# Designing a minibinder for a DUF3368 protein

The target is a DUF3368 domain-containing protein from Acidobacteriota.

Target sequence: MQAIVADTTPLNYLVLIQATDILPELYRTVLIPPAVKAELAHANTPAVVRAWISQPPAWLEVVSLKRPVDSALEHLDAGEREAISLASELQATLLLMDERDGVTIARHRGLKVVGTLAALDLAAAHGLVELQTMFERLRETTFRSPVRLMVSMLEQDVERKKRQEGRK

Starting minibinder: LSGFFSKEEQMEMVEALELIVAMISMTPRIIEFRLLKEIEETKGNGPKNDKLIEAYDKNKYYADKINEPFDIIDDDLSLIRFKLSQ

Folding the sequences together gives this model.
């Protein structure tokens, strides 16, 4: 199964930097639980993100949980706990999530977890985006930027591009 | 340091540290959730409700003070994880 489950935060920032189109190229179909849709549509969410979720792309599907959320997840935000639960129910190949506690819990439960930066790095490796441009756009948002990690990713992107050109 | 440990051992160390950080950072979030529930349940008991609100405020004060140091630690762990994946 090539479907992935996404949390609110990565989708919010990918919309803000105009990079959501990497998701169908990398993953075909992205699944979100109802709580993630509700958070993206919330009045406090940026207007461009609310507009985007009001007319969702064909590759984004809302999927309801069949089982109650595990009580061990009750301290997490609703989007996070439903995204982890949905990914577990579906045995999803990937969970797209940024928040520290959610990411660690999901990995401890055996889920493969990728954040916004890792998804952008992978998209750059496939030639879908320019990584430096995406990171410049992220700096214009409220995204908390781990500078040393982002510098290291940019350095590896340069080296990767040299190897690709050398193969010509 | 990389000469002392294999990549697999280094990844295991990163995973162990990530778990420790998460366990510590989750504690005030769990306490907050439980306190908010009890605050709602005790709205008819002014003295008990007031004590729970004080506990909520104290917990939030400590949680806010540890948040930035743990973000820094987590950023470093994410960097190490990225380098190990190369």
């Amino acid at each position: 199964m090539q479907a992935i489950v996404a949390d609110t935060t990565p989708l919010n920032y990918l919309v803000l930097i105009q990079a959501t189109d990497i998701l169908p190229e990398l993953y075909r179909t992205v699944l979100i639980p109802p709580a993630v849709k509700a958070e993206l549509a919330h009045a406090n969410t940026p207007a461009v993100v609310r507009a985007w979720i009001s007319q969702p792309p064909a590759w984004l599907e809302v999927v309801s949980l069949k089982r109650p959320v595990d009580s061990a997840l009750e301290h997490l935000d609703a989007g996070e706990r439903e995204a982890i639960s949905l990914a577990s129910e579906l045995q999803a190949t990937l969970l797209l999530m940024d928040e520290r506690d959610g990411v660690t819990i999901a990995r401890h439960r055996g889920l493969k977890v990728v954040g916004t930066l890792a998804a952008l790095d992978l998209a750059a490796a496939h030639g879908l985006v320019e990584l430096q441009t995406m990171f410049e756009r992220l700096r214009e948002t409220t995204f908390r930027s781990p500078v040393r990690l982002m510098v290291s990713m940019l350095e590896q992107d340069v080296e990767r591009k040299k190897r690709q050109e050398g193969r010509k | 340091l990389s000469g002392f440990f294999s990549k697999e051992e280094q990844m295991e160390m990163v995973e162990a540290l990530e778990l420790i950080v998460a366990m510590i950072s989750m504690t005030p979030r769990i306490i907050e959730f439980r306190l908010l529930k009890e605050i709602e349940e005790t709205k008819g008991n002014g003295p008990k409700n007031d004590k729970l609100i004080e506990a909520y405020d104290k917990n939030k004060y400590y949680a806010d003070k540890i948040n930035e140091p743990f973000d820094i630690i987590d950023d470093d762990l994410s960097l190490i994880r990225f380098k190990l994946s190369q």

All structures here are models, and every effect on binding is an estimate that no experiment has tested.

## The two binder helices

Problem: The reference, our best design so far, begins as the starting binder. Its Ser25 hydrogen-bonds to target Asp101, and its Leu79 rests on target Arg148. What do the swaps S25E and L79S do?

Solution: Predicted binding is much weaker, and the mutant has no reliable docked pose. Glutamate may be repelled by target Asp101, while serine offers less packing surface than leucine.

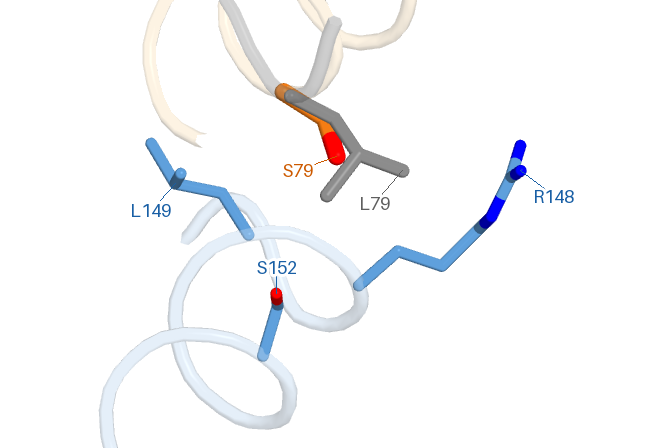
L79S, overlaid on the reference pose, with the old side chain gray, the new one orange, and target Arg148, Leu149 and Ser152 blue. Only one of the repeated predictions is pictured each time, with dashes for its possible hydrogen bonds; only those that persist from model to model count as bonds in the text.

Problem: Binder Phe33 lies against target Glu74, binder Asp76 forms a salt bridge with target Arg148, and binder Phe82 covers target Leu149, Ser152, Met153 and Gln156. How does F33Y, D76E and F82Y fare?

Solution: Predicted binding is essentially unchanged, so the reference stays. These conservative swaps preserve the contacts. Tyr33 adds a hydrogen bond to target Glu74, but binder Lys83 now sits near the like-charged target Arg148.

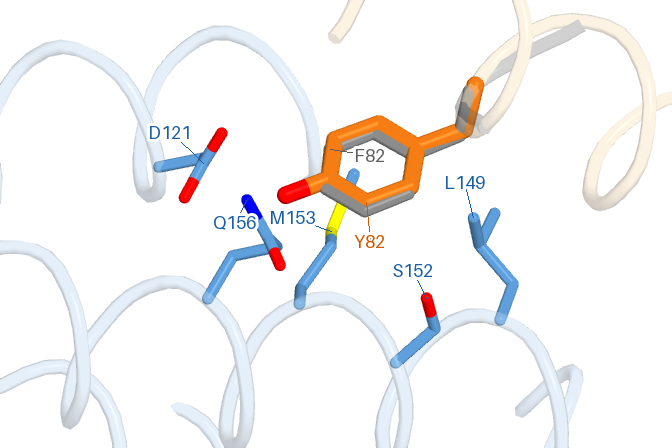
F82Y with target Leu149, Ser152, Met153 and Gln156.

Problem: Binder Glu18 grazes target Thr104 and Arg107, and binder Ser78 just reaches target Leu149. What comes of E18N with S78W?

Solution: The pair brings a large predicted loss. Trp78 packs against target Leu149, while Asn18 only brushes target Thr104. Removing a negative charge near target Arg107 could matter, but the contacts do not clearly explain the drop.

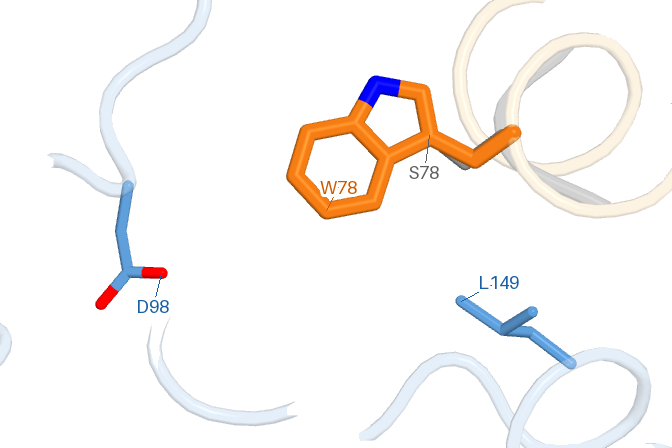
S78W with target Asp98 and Leu149.

## The acidic patch around target Asp101

Problem: Binder Arg29 forms salt bridges with target Glu80, Glu99 and Asp101. Binder Leu79 leans on target Arg148, and binder Lys83 skims target Ser152. What about R29K, L79K and K83Y?

Solution: This mutant is a far poorer predicted binder. Lys29 loses target Glu80, Tyr83 finds no lasting partner, and Lys79 lies along target Arg148, Leu149 and Ser152. Binder Asp75 trades its salt bridge with target Arg144 for a backbone hydrogen bond to target Val147. Positive charge beside target Arg148 may be unsettling this region.

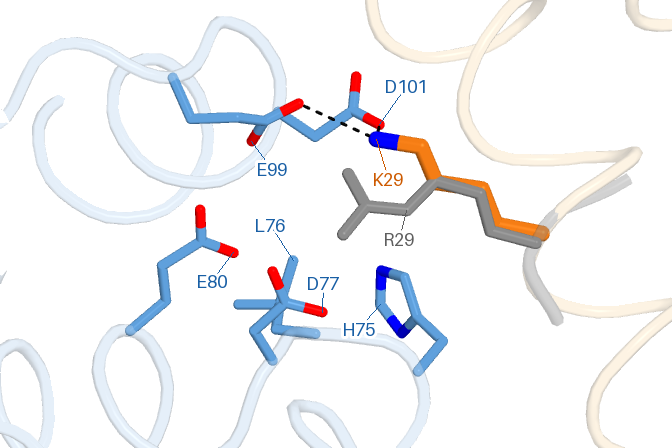
R29K with target Glu80, Glu99 and Asp101.

Problem: Binder Arg29 pairs with those same acids, and binder Asp74 sits against target Arg100. What if R29K comes with D74E?

Solution: Predicted binding holds steady, and the reference is retained. Glu74 still meets target Arg100, and Lys29 keeps target Glu99 and Asp101. The bridge to target Glu80 seems dispensable, which points to the other swaps in the previous mutant.

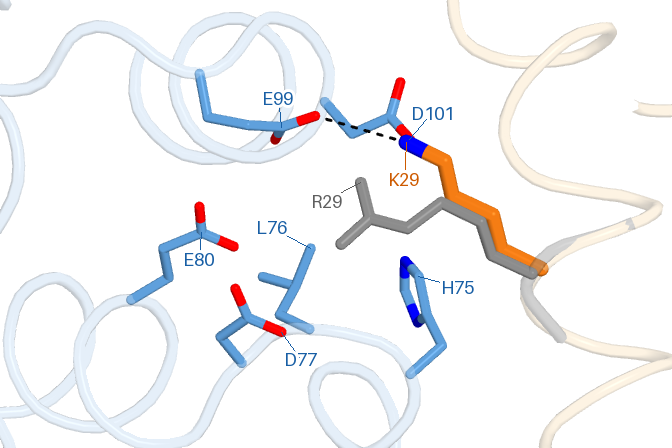
R29K with target His75, Glu80, Glu99 and Asp101.

Problem: Binder Ala22 packs against target Thr104, and binder Asp75 bridges to target Arg144 while touching target Pro146. What happens when A22K and D75N join R29K in the acidic patch?

Solution: The combination is predicted to weaken binding sharply. Asn75 loses the salt bridge, and binder Asp71 stops packing on target Arg144. Lys22 reaches target Thr104 and Ile105, while Lys29 ends up near the positive target Arg100. The lost acid or crowding at position 22 could be responsible.

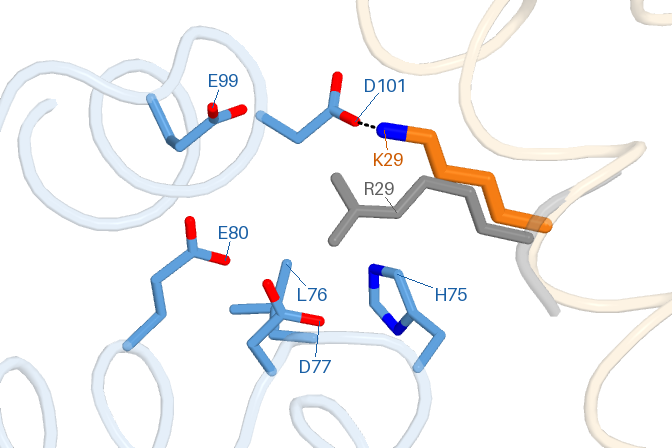
R29K with target Asp77, Glu80, Glu99 and Asp101.

## Target Glu74 and the basic surface

Problem: Binder Phe33 contacts target Glu74, and binder Arg81 lies against target Arg107 despite their shared charge. How do F33L and R81N change things?

Solution: Predicted binding is far weaker, with no trustworthy pose. Relieving the repulsion might look helpful, but both replacements are smaller and may give up useful packing.

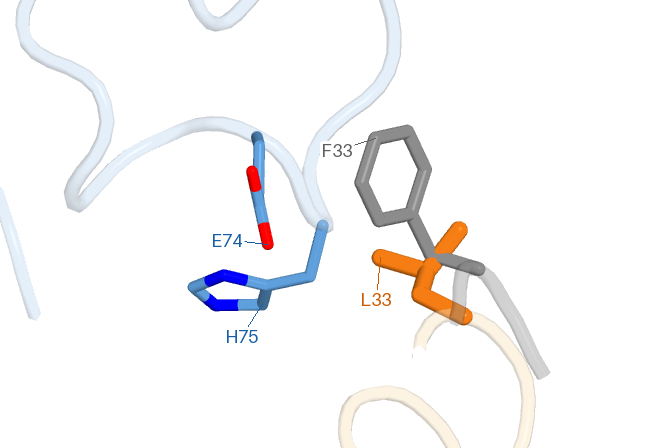
F33L with target Glu74 and His75.

Problem: Binder Phe33 rests on target Glu74, binder Phe70 grazes target Arg100, and binder Asp71 bridges target Arg100 and Arg144. What is the effect of F33R, F70W and D71E?

Solution: The set is computed to be unfavorable. Arg33 approaches the like-charged target Arg81 instead of pairing with target Glu74. Glu71 holds target Arg144 but loses target Arg100, which Trp70 hardly reaches. These changes probably outweigh the new contacts that binder Val21 and Asn67 make with that arginine.

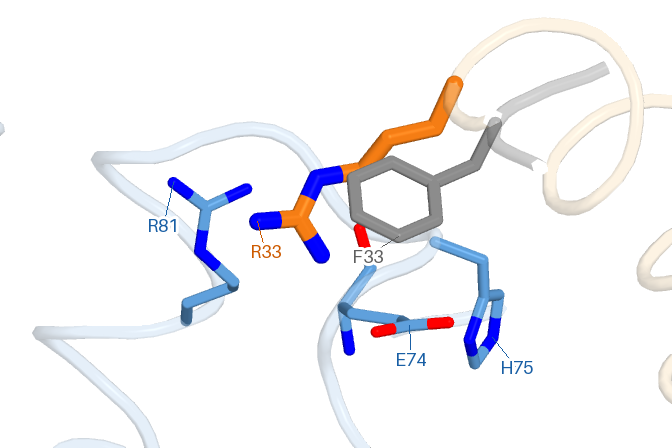
F33R with target Glu74, His75 and Arg81.

Problem: Binder Val21 sits at the edge of target Arg100, and binder Asp75 engages target Arg144 and Pro146. Where do V21E and D75I lead?

Solution: They lead to a large predicted loss and no dependable pose. Isoleucine cannot form the salt bridge with target Arg144. As with D75N, removing this acid is a plausible cause, though it never changes alone.

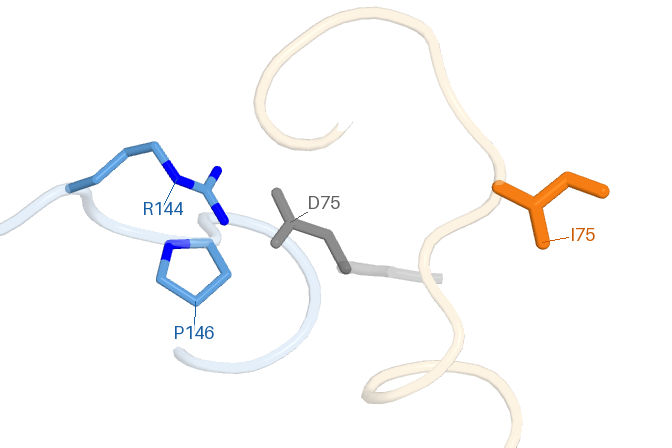
D75I, overlaid on the reference pose, with target Arg144 and Pro146.

Problem: Binder Arg29 pairs with the acidic patch, binder Asp76 with target Arg148, and binder Phe82 covers the surface around target Met153. What do R29G, D76E and F82Y do together?

Solution: Predicted binding is about level, leaving the reference in place. Glu76 and Tyr82 keep the old contacts, and binder Ser25 gains a hydrogen bond to target Arg100. Gly29 merely brushes target His75, so the arginine's salt bridges appear less important than they look, perhaps because charges are also well satisfied by water.

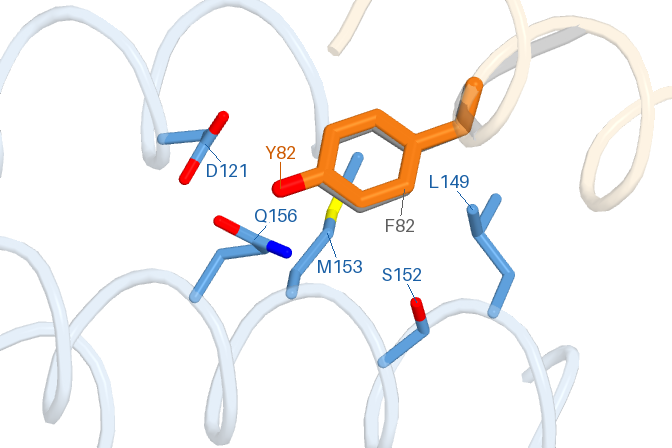
F82Y with target Asp121, Leu149, Ser152, Met153 and Gln156.

## Around target Arg100 and His75

Problem: Binder Met26 packs against target His75, Asp101 and Ile105, and binder Asp74 against target Arg100. What results from M26A with D74W?

Solution: Predicted binding is stronger, and this mutant becomes the reference. Trp74 spans target Arg100 and Val103, binder Asn67 gains a hydrogen bond to target Arg100, and Ala26 only skims target His75. An indole ring suits both arginine's flat, charged group and valine's nonpolar surface. That is a likely explanation, although alanine may also relieve crowding.

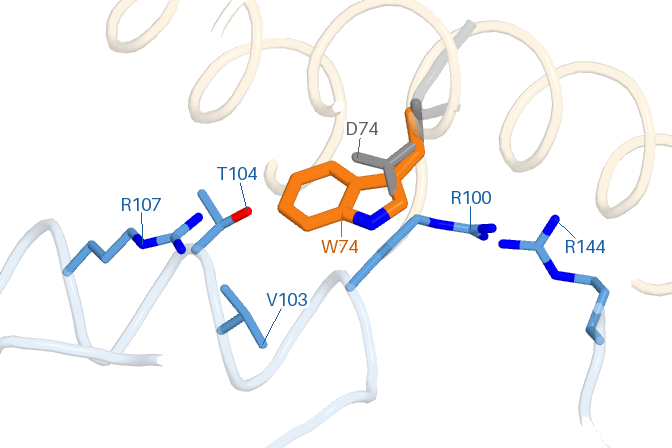
D74W with target Arg100, Val103 and Thr104.

Problem: In the new reference, binder Glu18 lightly contacts target Thr104 and Arg107, binder Arg29 bridges target Glu80 and Asp101, and binder Phe70 grazes target Arg100. How do E18P, R29Y and F70Y perform?

Solution: They make a much poorer predicted binder. Tyr29 exchanges the salt bridges for packing on target His75, Tyr70 settles against target Arg100, and Pro18 just reaches target Thr104. Proline is a natural suspect because it disrupts helices and removes the acid near target Arg107.

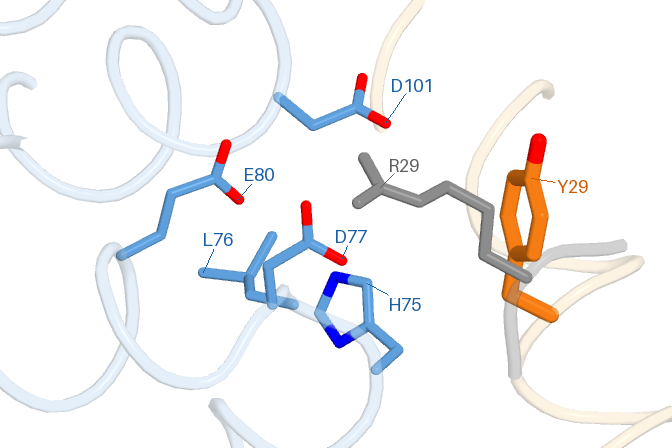
R29Y with target His75, Glu80 and Asp101.

Problem: Binder Glu18 borders target Arg107, binder Arg29 faces the acidic patch, and binder Leu79 packs on target Arg148 and Leu149. What follows from E18Y, R29M and L79Y?

Solution: Predicted binding is far weaker, and no convincing pose emerges. Since glycine was tolerated at position 29 earlier, losing Glu18 or the fit of Leu79 seems more likely to matter than losing the arginine.

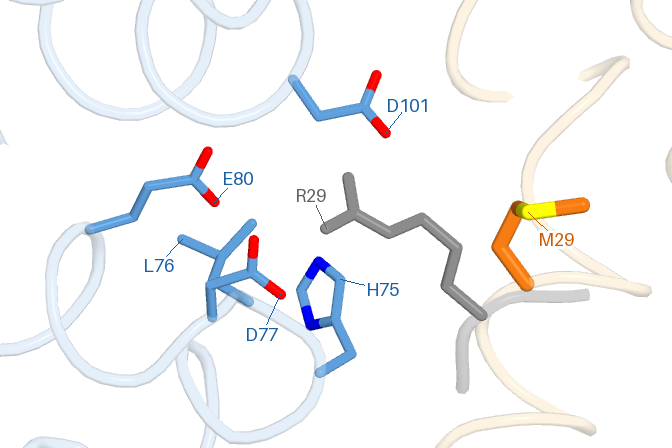
R29M, overlaid on the reference pose, with target Glu80 and Asp101.

Problem: Binder Glu18 lies near target Thr104 and Arg107, and binder Asp71 links target Arg100 and Arg144. What about E18Q with D71I?

Solution: These swaps are computed to be strongly unfavorable, leaving the pose uncertain. Both remove negative charge facing target arginines, which probably undermines the electrostatic match.

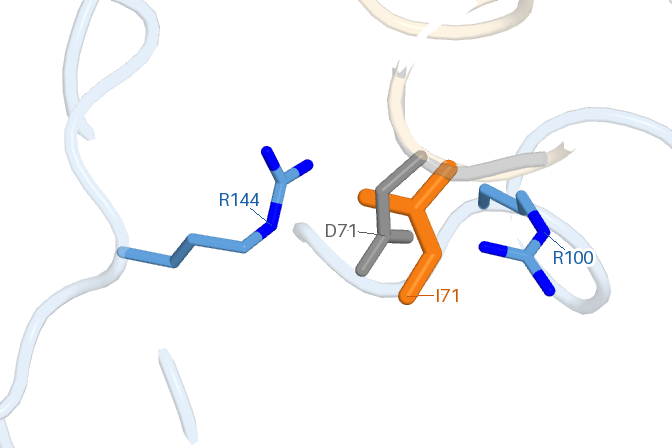
D71I, overlaid on the reference pose, with target Arg100 and Arg144.

## The binder's aromatic contacts

Problem: Binder Phe33 meets target Glu74, binder Phe70 skims target Arg100, and binder Phe82 covers target Leu149, Ser152, Met153 and Gln156. What do F33Y, F70L and F82Y deliver?

Solution: The result is a predicted gain, and all three swaps enter the reference. Leu70 packs against target Arg100, while the tyrosines keep the phenylalanines' contacts. Both tyrosines appeared earlier in a neutral mutant, hinting that leucine's fit matters, but the different background leaves that unproven.

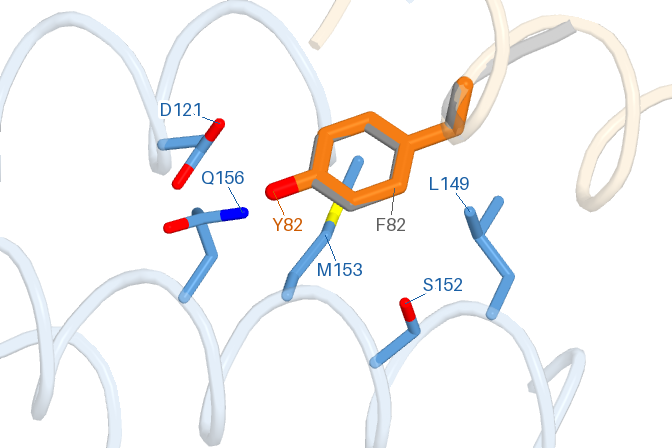
F82Y with target Leu149, Ser152, Met153 and Gln156.

Problem: Binder Tyr33 rests on target Glu74, binder Trp74 on target Arg100 and Val103, and binder Tyr82 on the patch around target Met153. What happens with the reversions Y33F, W74D and Y82F?

Solution: They are predicted to weaken binding, so the reference stands. The phenylalanines keep the tyrosines' packing, but Asp74 misses target Val103. Binder Leu70 also leaves target Arg100, and binder Glu18 loses a salt bridge to target Arg107. This supports a role for tryptophan without isolating it.

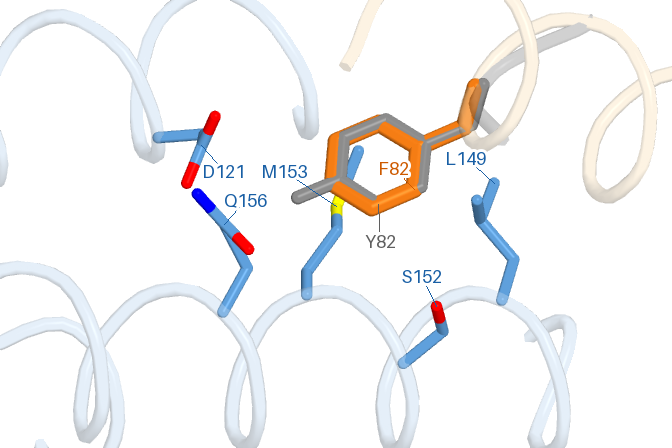
Y82F with target Leu149, Ser152, Met153 and Gln156.

## What this target wants

The best design carries M26A, F33Y, F70L, D74W and F82Y. Its predicted binding is much stronger than the starting binder's, and its interface is modeled with confidence.

Final minibinder: LSGFFSKEEQMEMVEALELIVAMISATPRIIEYRLLKEIEETKGNGPKNDKLIEAYDKNKYYADKINEPLDIIWDDLSLIRYKLSQ

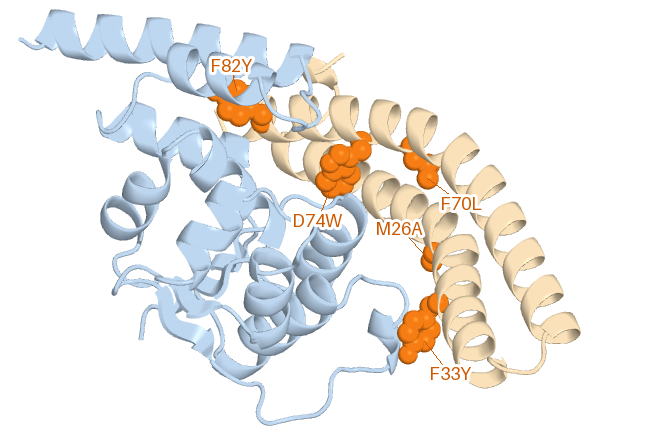
The final complex, with the target pale blue, the binder pale orange, and side chains that differ from the start as orange spheres.

The predictions favor surrounding target Arg100 with nonpolar packing from binder Val21, Leu70 and Trp74, the last also reaching target Val103, plus hydrogen bonds from binder Ser25 and Asn67. They also favor acids opposite the target's arginines: binder Glu18 for Arg107, Asp71 for Arg100 and Arg144, Asp75 for Arg144, and aspartate or glutamate at position 76 for Arg148.

Elsewhere on the binder, the models prefer aromatic rings at 33 and 82, leucine at 79, and small residues at 22 and 25. Alanine suffices at 26, and position 29 can tolerate lysine or glycine despite Arg29's salt bridges.

The changes to avoid are neutralizing Glu18, Asp71 or Asp75, replacing Leu79, and putting an acid opposite target Asp101 or a base at binder position 33. Each came with other swaps, so these cautions are patterns in the predictions rather than isolated effects.